Engineer: The site on the target, ATP synthase subunit delta from Pseudomonadota, is a helical surface where nonpolar side chains lie among acidic and basic ones. How does a binder cover the greasy part while accommodating the charges?

The target sequence is MSELTTAARPYAKAVFEIAEATGSLDSWSEQLGLMASIVASEDSASLLDNPKVSTSQKIDSFVEFASGDLNEQSVNLLKSLGENNRFVLLPDVASLFEELKSESQGEVEGELIAAAKVNQEQEDAIVAALEKRLGRKVKLVTKIDETLLGGAVIRVGDLVIDGSLQGRFQTLKSNLS

The starting design, a 63-residue minibinder, is SEEEEEEALEVFIAKMDLLLPAMKNMEDLEKTKAKMRKHHPDVSEEDAERVFAEFEKIVRRNQ

Here is the predicted structure of the unmutated complex.
Amino acid sequence: MSELTTAARPYAKAVFEIAEATGSLDSWSEQLGLMASIVASEDSASLLDNPKVSTSQKIDSFVEFASGDLNEQSVNLLKSLGENNRFVLLPDVASLFEELKSESQGEVEGELIAAAKVNQEQEDAIVAALEKRLGRKVKLVTKIDETLLGGAVIRVGDLVIDGSLQGRFQTLKSNLS
Amino acid sequence: SEEEEEEALEVFIAKMDLLLPAMKNMEDLEKTKAKMRKHHPDVSEEDAERVFAEFEKIVRRNQ
Repeated sequence: MSELTTAARPYAKAVFEIAEATGSLDSWSEQLGLMASIVASEDSASLLDNPKVSTSQKIDSFVEFASGDLNEQSVNLLKSLGENNRFVLLPDVASLFEELKSESQGEVEGELIAAAKVNQEQEDAIVAALEKRLGRKVKLVTKIDETLLGGAVIRVGDLVIDGSLQGRFQTLKSNLS
Repeated sequence: SEEEEEEALEVFIAKMDLLLPAMKNMEDLEKTKAKMRKHHPDVSEEDAERVFAEFEKIVRRNQ
């Protein structure tokens, strides 16, 4: 079990990175789930272990069992795994992919502390920039702190971006900008 | 760390393995190599070139 999980981890990370880069996380989640369920069924286990069944025939069976719901990318994954009879990894690949997806889609809460009211356009631009920088969905809670002499401070987890006048006086050229 | 480098290499290899069916010729391979170098700075040039050499053999054989 842990040996299969260890072998599956690089594939799960690789698929996740491809899915994230192409905006296809939900699609890959559905496809991996389907492939994993096929591997886990008793009928499929008998077929996948049969030495008289070629890799191509096993892949065709996945497509048939899925009623044509497998896309081209999923078939390519099956071809790659099938080259060394690694279909058994699919349930672990799917499980690890879901863990990575769940982590990536957890909202990161942050604070926008501003000297004055921030309009929606400004807030949206800040959220978009943070999401691009962090690669995650960001939810900002806006607070007004009139003791800031101007600008804003953004805190998201351990990330602090201090664009306040007080912070700029101290840090702009050397630490944070 | 040595563990982080090993893991980064394993992910690199797995991504190449997943992309192999779409690499029909040497032009596809060269495009893929460029993307992989850009996206995986943690993998040393030595390791990347060893992996690319193995996949190059496969792509040439399959052409």

Analyst: Every structure here, and every gain, loss or tie, is computed rather than measured. The binder starts out using its first helix. Its Ala14 and Leu18 cover nonpolar target residues, while its Glu7 and Lys15 pair with target Lys13 and Glu17.

Engineer: How does the mutation P21E rate: helpful, harmful or neutral?

Analyst: Very harmful, in the prediction. Binder Pro21 rests against target Asn76, and with glutamate no reliable binding pose emerges. A flexible, charged side chain may be a poor substitute for that compact ring.

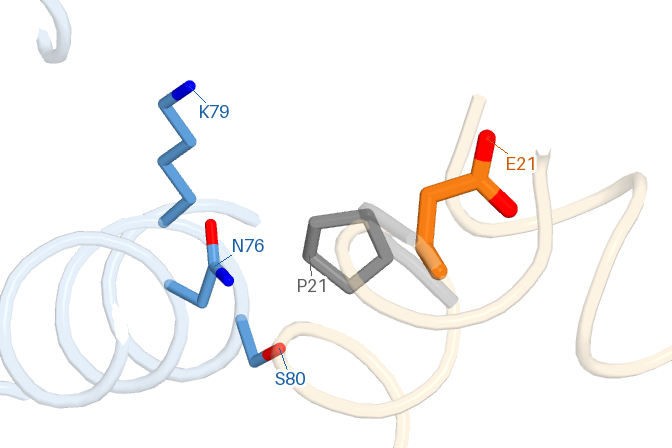
P21E, overlaid on the earlier design's pose near target Asn76, Lys79 and Ser80, with the old side chain gray, the new one orange and target residues blue. The close-ups each come from a single predicted structure, whose polar contacts are dashed; the text counts only contacts that most of the models share.

Engineer: Is A14R/D17R deleterious to binding?

Analyst: Yes, severely so by prediction. Binder Ala14 lies against target Pro10 and Tyr11, and binder Asp17 hydrogen-bonds to Tyr11. With two arginines, the binder has no dependable placement. Bulk and charge may be responsible, but neither mutation can be blamed alone.

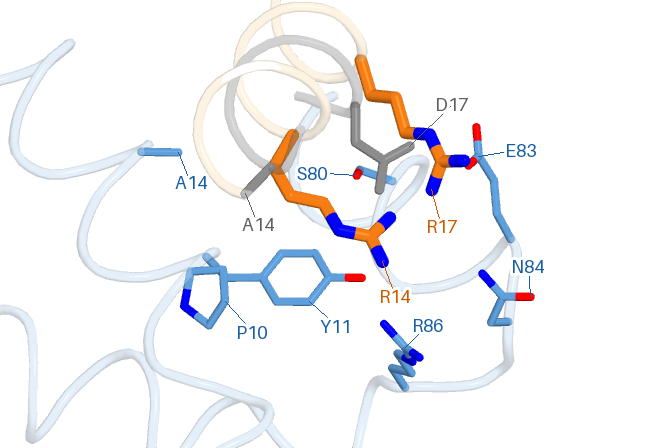
A14R/D17R, with target Pro10, Tyr11, Ser80, Glu83 and Arg86.

Engineer: Does D17N give better affinity than the starting design has?

Analyst: Yes, better predicted affinity, and it becomes the working design. Binder Asp17 hydrogen-bonds to target Tyr11 and Ser80 but sits near the like-charged Glu83. Asparagine trades those bonds for a backbone hydrogen bond with target Asn76, and probably helps by removing the repulsion.

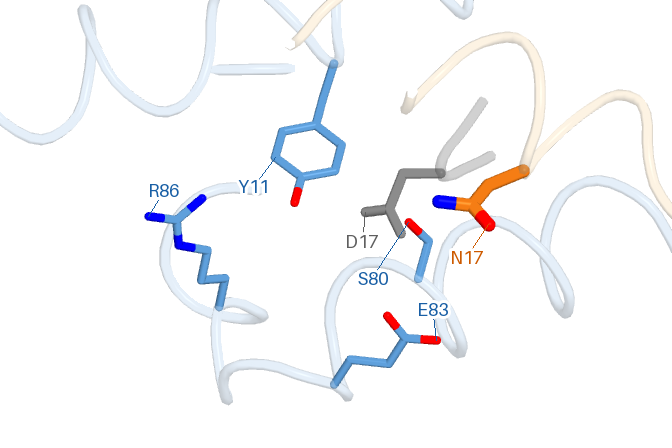
D17N, with target Tyr11, Ser80, Glu83 and Arg86.

Engineer: Does A14I help, hurt or do neither?

Analyst: It is predicted to help, so it is carried forward. In the working design, binder Ala14 only grazes target Pro10, Tyr11 and Ala14. Isoleucine sits firmly against all three, apparently filling spare nonpolar space. Binder Glu10 also gains a salt bridge to target Arg86.

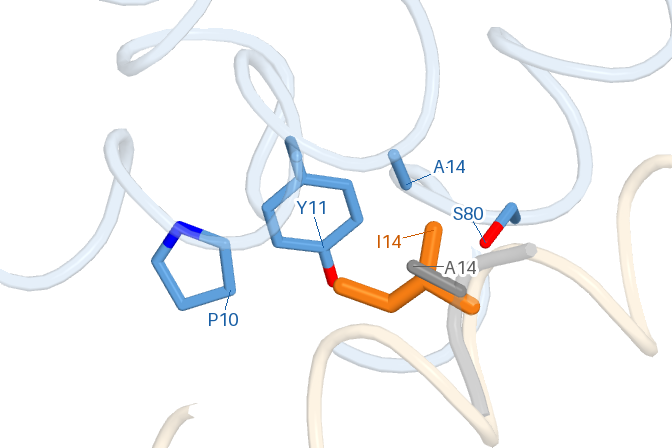
A14I, with target Pro10, Tyr11, Ala14 and Ser80.

Engineer: Is E10F detrimental?

Analyst: Yes, the predicted loss is large. Binder Glu10 touches target Pro10 and pairs with Arg86. Phenylalanine keeps Pro10 and reaches target Tyr11, but gives up the salt bridge. A rigid, nonpolar ring may be ill suited to this charged edge.

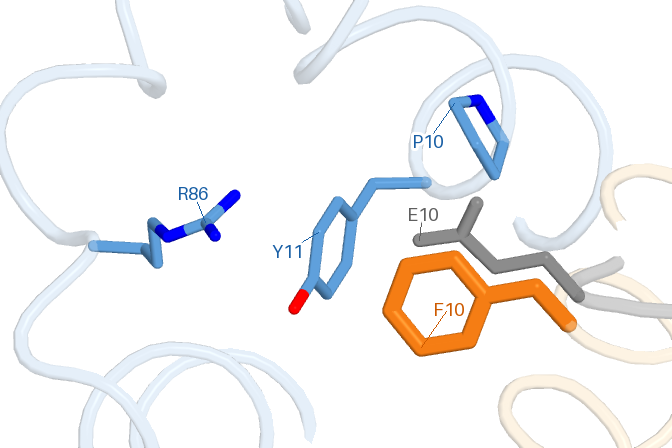
E10F, with target Pro10, Tyr11 and Arg86.

Engineer: Does K15R improve on the working design's affinity?

Analyst: No, predicted affinity is much poorer. Binder Lys15 lies along target Ala14, Glu17 and Ile18, forming a salt bridge with Glu17. Arginine keeps the bridge, and binder His40 adds a hydrogen bond to that glutamate, but contact with target Ala14 disappears. Lysine's slimmer shape may fit better.

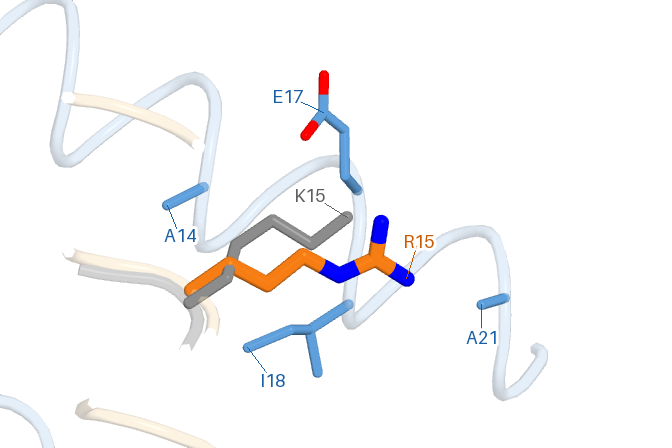
K15R, with target Ala14, Glu17, Ile18 and Ala21.

Engineer: How would you rate E7D/P21L?

Analyst: It hurts greatly, as modelled. Binder Glu7 forms salt bridges with target Arg9 and Lys13, whereas aspartate holds no lasting contact. Leucine at binder position 21 keeps target Asn76 and adds Lys79, and binder Asn17 gains a hydrogen bond to target Ser80. This variant alone cannot apportion the loss.

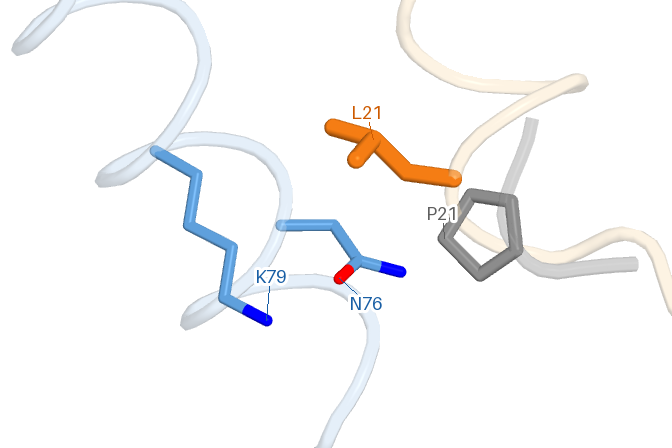
The P21L mutation, with target Asn76 and Lys79.

Engineer: Is E7D deleterious on its own?

Analyst: Yes, it is predicted to be, though less so than the pair. Aspartate, one carbon shorter, loses both salt bridges and merely brushes target Pro10, so reach seems to matter. The milder loss suggests that P21L carries its own cost.

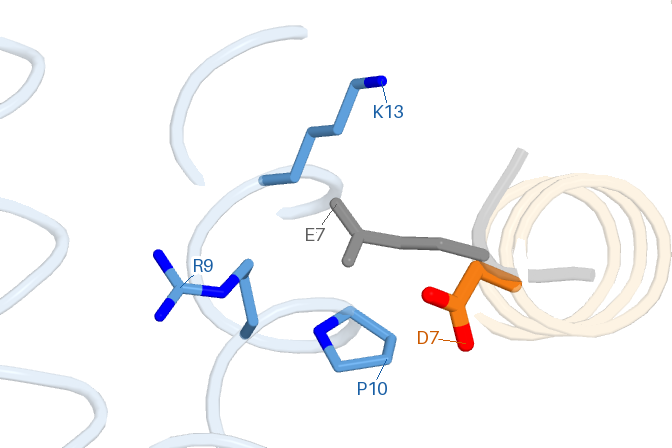
E7D, with target Arg9, Pro10 and Lys13.

Engineer: Does K15R/L19G bind more tightly than the working design?

Analyst: No, far more weakly by prediction. Binder Arg15 still pairs with target Glu17 but misses Ala14 and Ile18, and glycine removes binder Leu19's contact with target Ile18. The pose shifts, and binder Pro21 leaves target Asn76. Glycine may loosen the helix, but K15R is already costly alone.

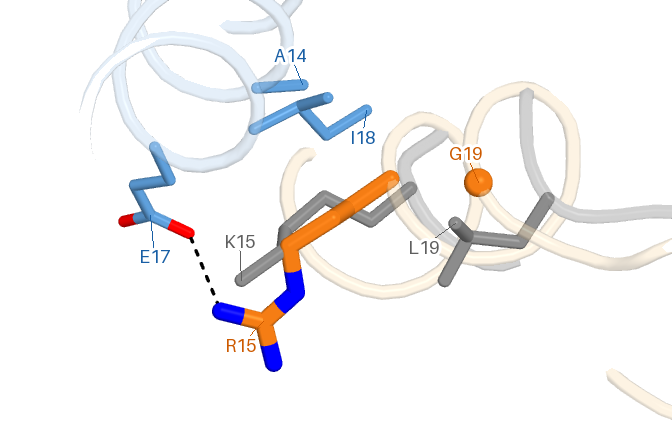
K15R/L19G, with target Ala14, Glu17 and Ile18.

Engineer: Is E10K a help, a hindrance or neutral?

Analyst: About neutral in the prediction, so Glu10 stays. Lysine loses the salt bridge to target Arg86 but still touches Pro10, while binder Leu18 picks up target Asn76. The bridge therefore looks dispensable, and phenylalanine's problem is more likely its shape or nonpolar character.

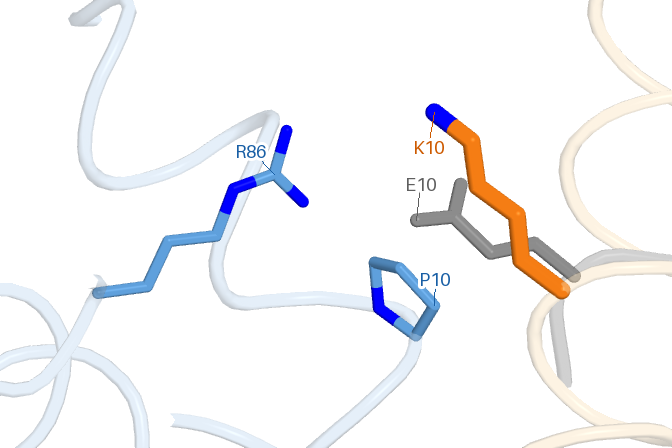
E10K, with target Pro10 and Arg86.

Engineer: Is N17Y/L18I harmful to binding?

Analyst: No, it is predicted to be advantageous and becomes the working design. Binder Asn17 by now only skims target Ser80 and Glu83. Tyrosine spreads across Lys79, Ser80 and Glu83, hydrogen-bonding to the last. At binder position 18, isoleucine keeps target Val15, Ile18 and Leu77, gives up Ala14, and adds Trp28 and Gln73. Either mutation, or both, could supply the gain.

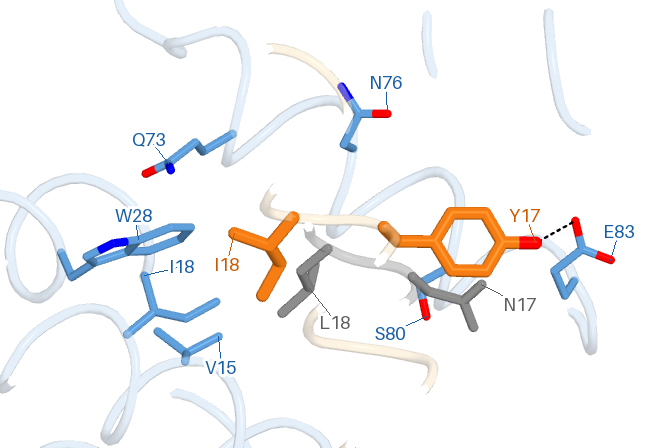
N17Y/L18I, with target Val15, Ile18, Trp28, Gln73, Ser80 and Glu83.

Engineer: Does I14F raise affinity over this working design?

Analyst: No, computed affinity falls sharply. Binder Ile14 covers target Pro10, Tyr11 and Ala14. Phenylalanine leaves Pro10 and extends to Val15, Leu77 and Leu81. Binder Glu10 and Val11 also lose target Pro10, so the ring may unseat its neighbours despite new contacts elsewhere.

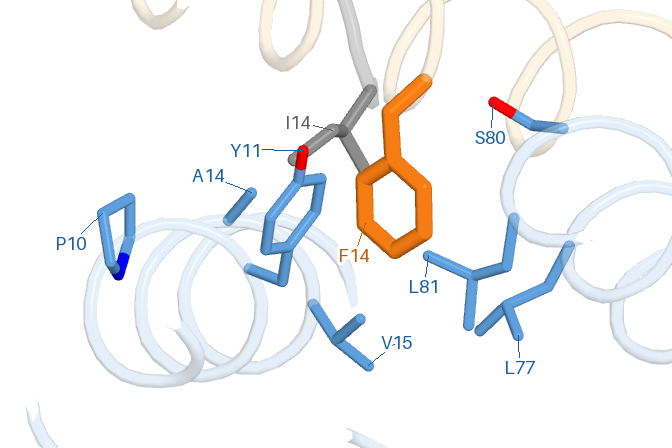
I14F, with target Pro10, Tyr11, Ala14, Val15, Leu77 and Leu81.

Engineer: What is the rating for Y17D?

Analyst: It hurts badly in the prediction. Aspartate touches and hydrogen-bonds to target Ser80, but loses tyrosine's contacts with Lys79 and Glu83. It also returns a negative charge to Glu83's vicinity, consistent with the earlier benefit of D17N.

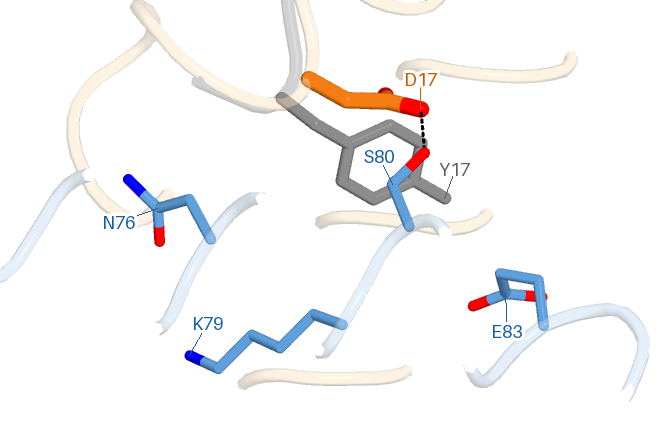
Y17D, with target Asn76, Lys79, Ser80 and Glu83.

Engineer: Is I14L deleterious?

Analyst: Yes, strongly, as computed. Leucine touches the same target residues as isoleucine, so its own contacts do not explain the drop. However, binder Tyr17 no longer lies against target Glu83, and binder Ile18 loses target Val15. The different branching may alter how the helix sits.

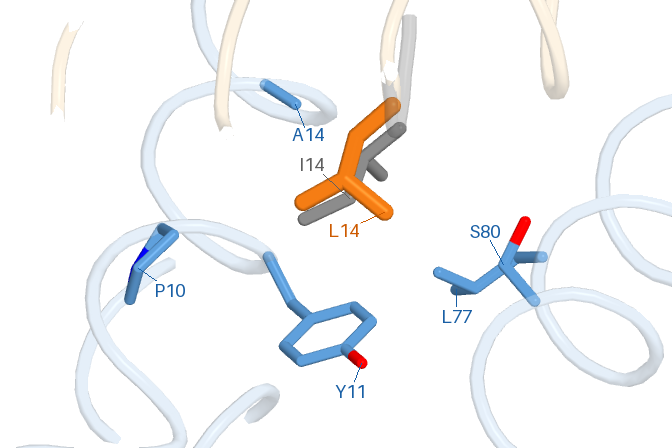
I14L, with target Pro10, Tyr11, Ala14, Leu77 and Ser80.

Engineer: Does K15R/Y17G offer better affinity than the working design?

Analyst: No, much poorer affinity is expected. Binder Arg15 loses lysine's contact with target Ala14 and, this time, the salt bridge to Glu17. Glycine keeps none of tyrosine's contacts, and binder Ile18 slips off target Val15 and Trp28. Glycine's share of the damage is not isolated.

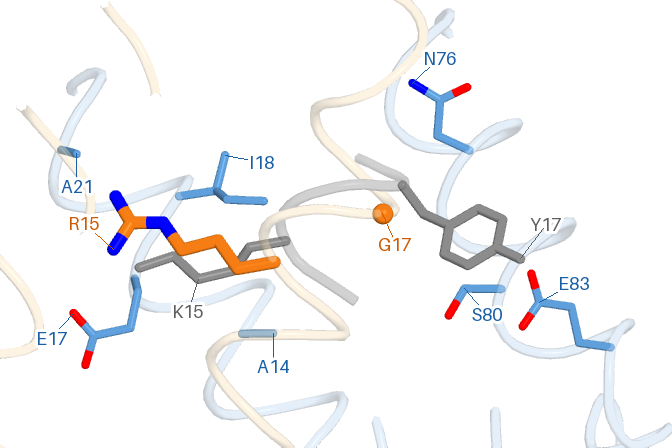
K15R/Y17G, with target Ala14, Glu17, Ile18, Ser80 and Glu83.

Engineer: Does L20N help, hurt or leave things level?

Analyst: The prediction is that it hurts a great deal. Binder Leu20 makes only glancing contact with target Asn76, and asparagine makes no steady one. So small a change hardly explains the result; leucine may instead support the binder's own helix.

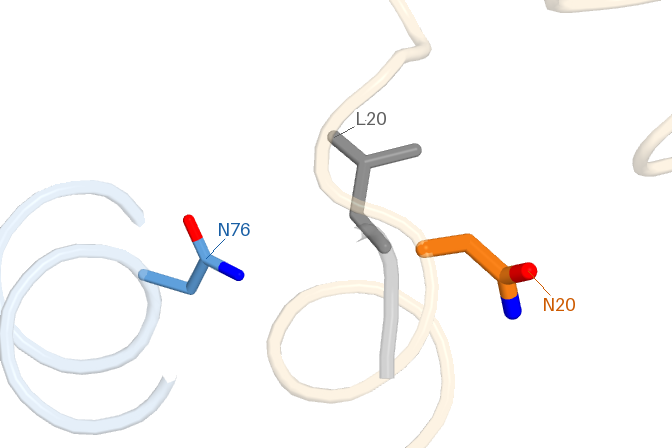
L20N, with target Asn76.

Engineer: Is L20V deleterious to binding?

Analyst: Yes, by prediction, though less than L20N. Valine also stays clear of the target. Binder Ala22 gains target Glu72, but binder Pro21 loses it, and binder Ile18 loses target Val15. Valine preserves nonpolar character, yet both replacements favor helices less than leucine does, which could account for both losses.

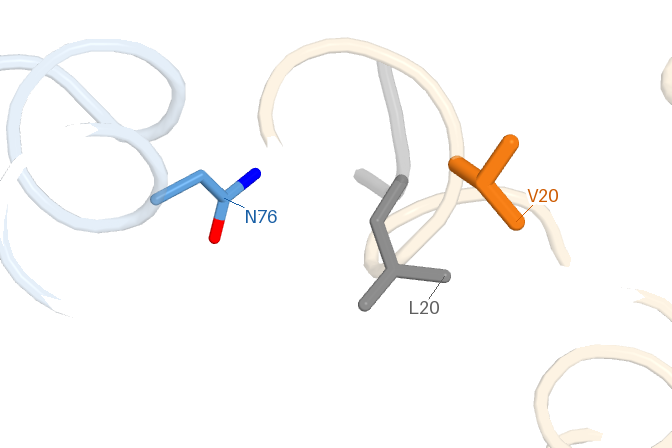
L20V, with target Asn76.

Engineer: Which design comes out best overall?

Analyst: The one carrying A14I/D17Y/L18I relative to the start. It is predicted to bind far better, with a confidently modelled interface.

Its sequence is SEEEEEEALEVFIIKMYILLPAMKNMEDLEKTKAKMRKHHPDVSEEDAERVFAEFEKIVRRNQ

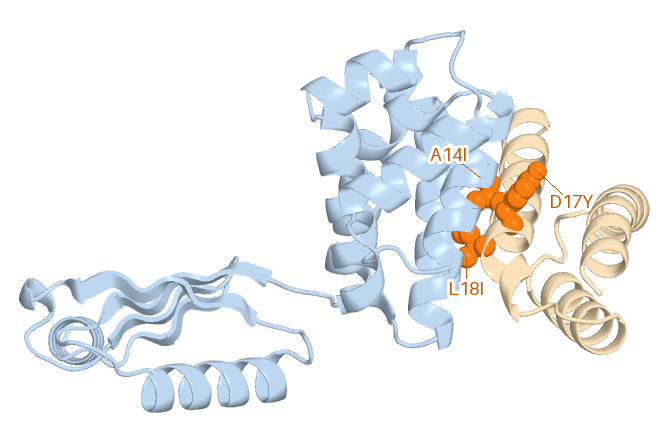
The whole final complex, with the target pale blue, the binder pale orange and side chains that differ from the start as orange spheres.

Engineer: What does this target want from a binder?

Analyst: The predictions favor a helix with a closely fitted nonpolar centre. That means isoleucine at binder position 14, against target Pro10, Tyr11 and Ala14, flanked by binder Val11 and Leu19. They also favor binder Tyr17 and Ile18 as a pair, the tyrosine across target Lys79, Ser80 and Glu83, the isoleucine among target Val15, Ile18, Trp28 and Leu77.

Around that centre, they favor binder Lys15 for target Glu17, a full-length glutamate at position 7, leucine at 20 and proline at 21. Position 10 accepts a long, flexible side chain of either charge.

They disfavor phenylalanine at binder position 10 or 14, aspartate at 17 and glutamate at 21. Even conservative mutations such as I14L, K15R and E7D are predicted to weaken binding, so shape and reach appear to matter here alongside charge and greasiness.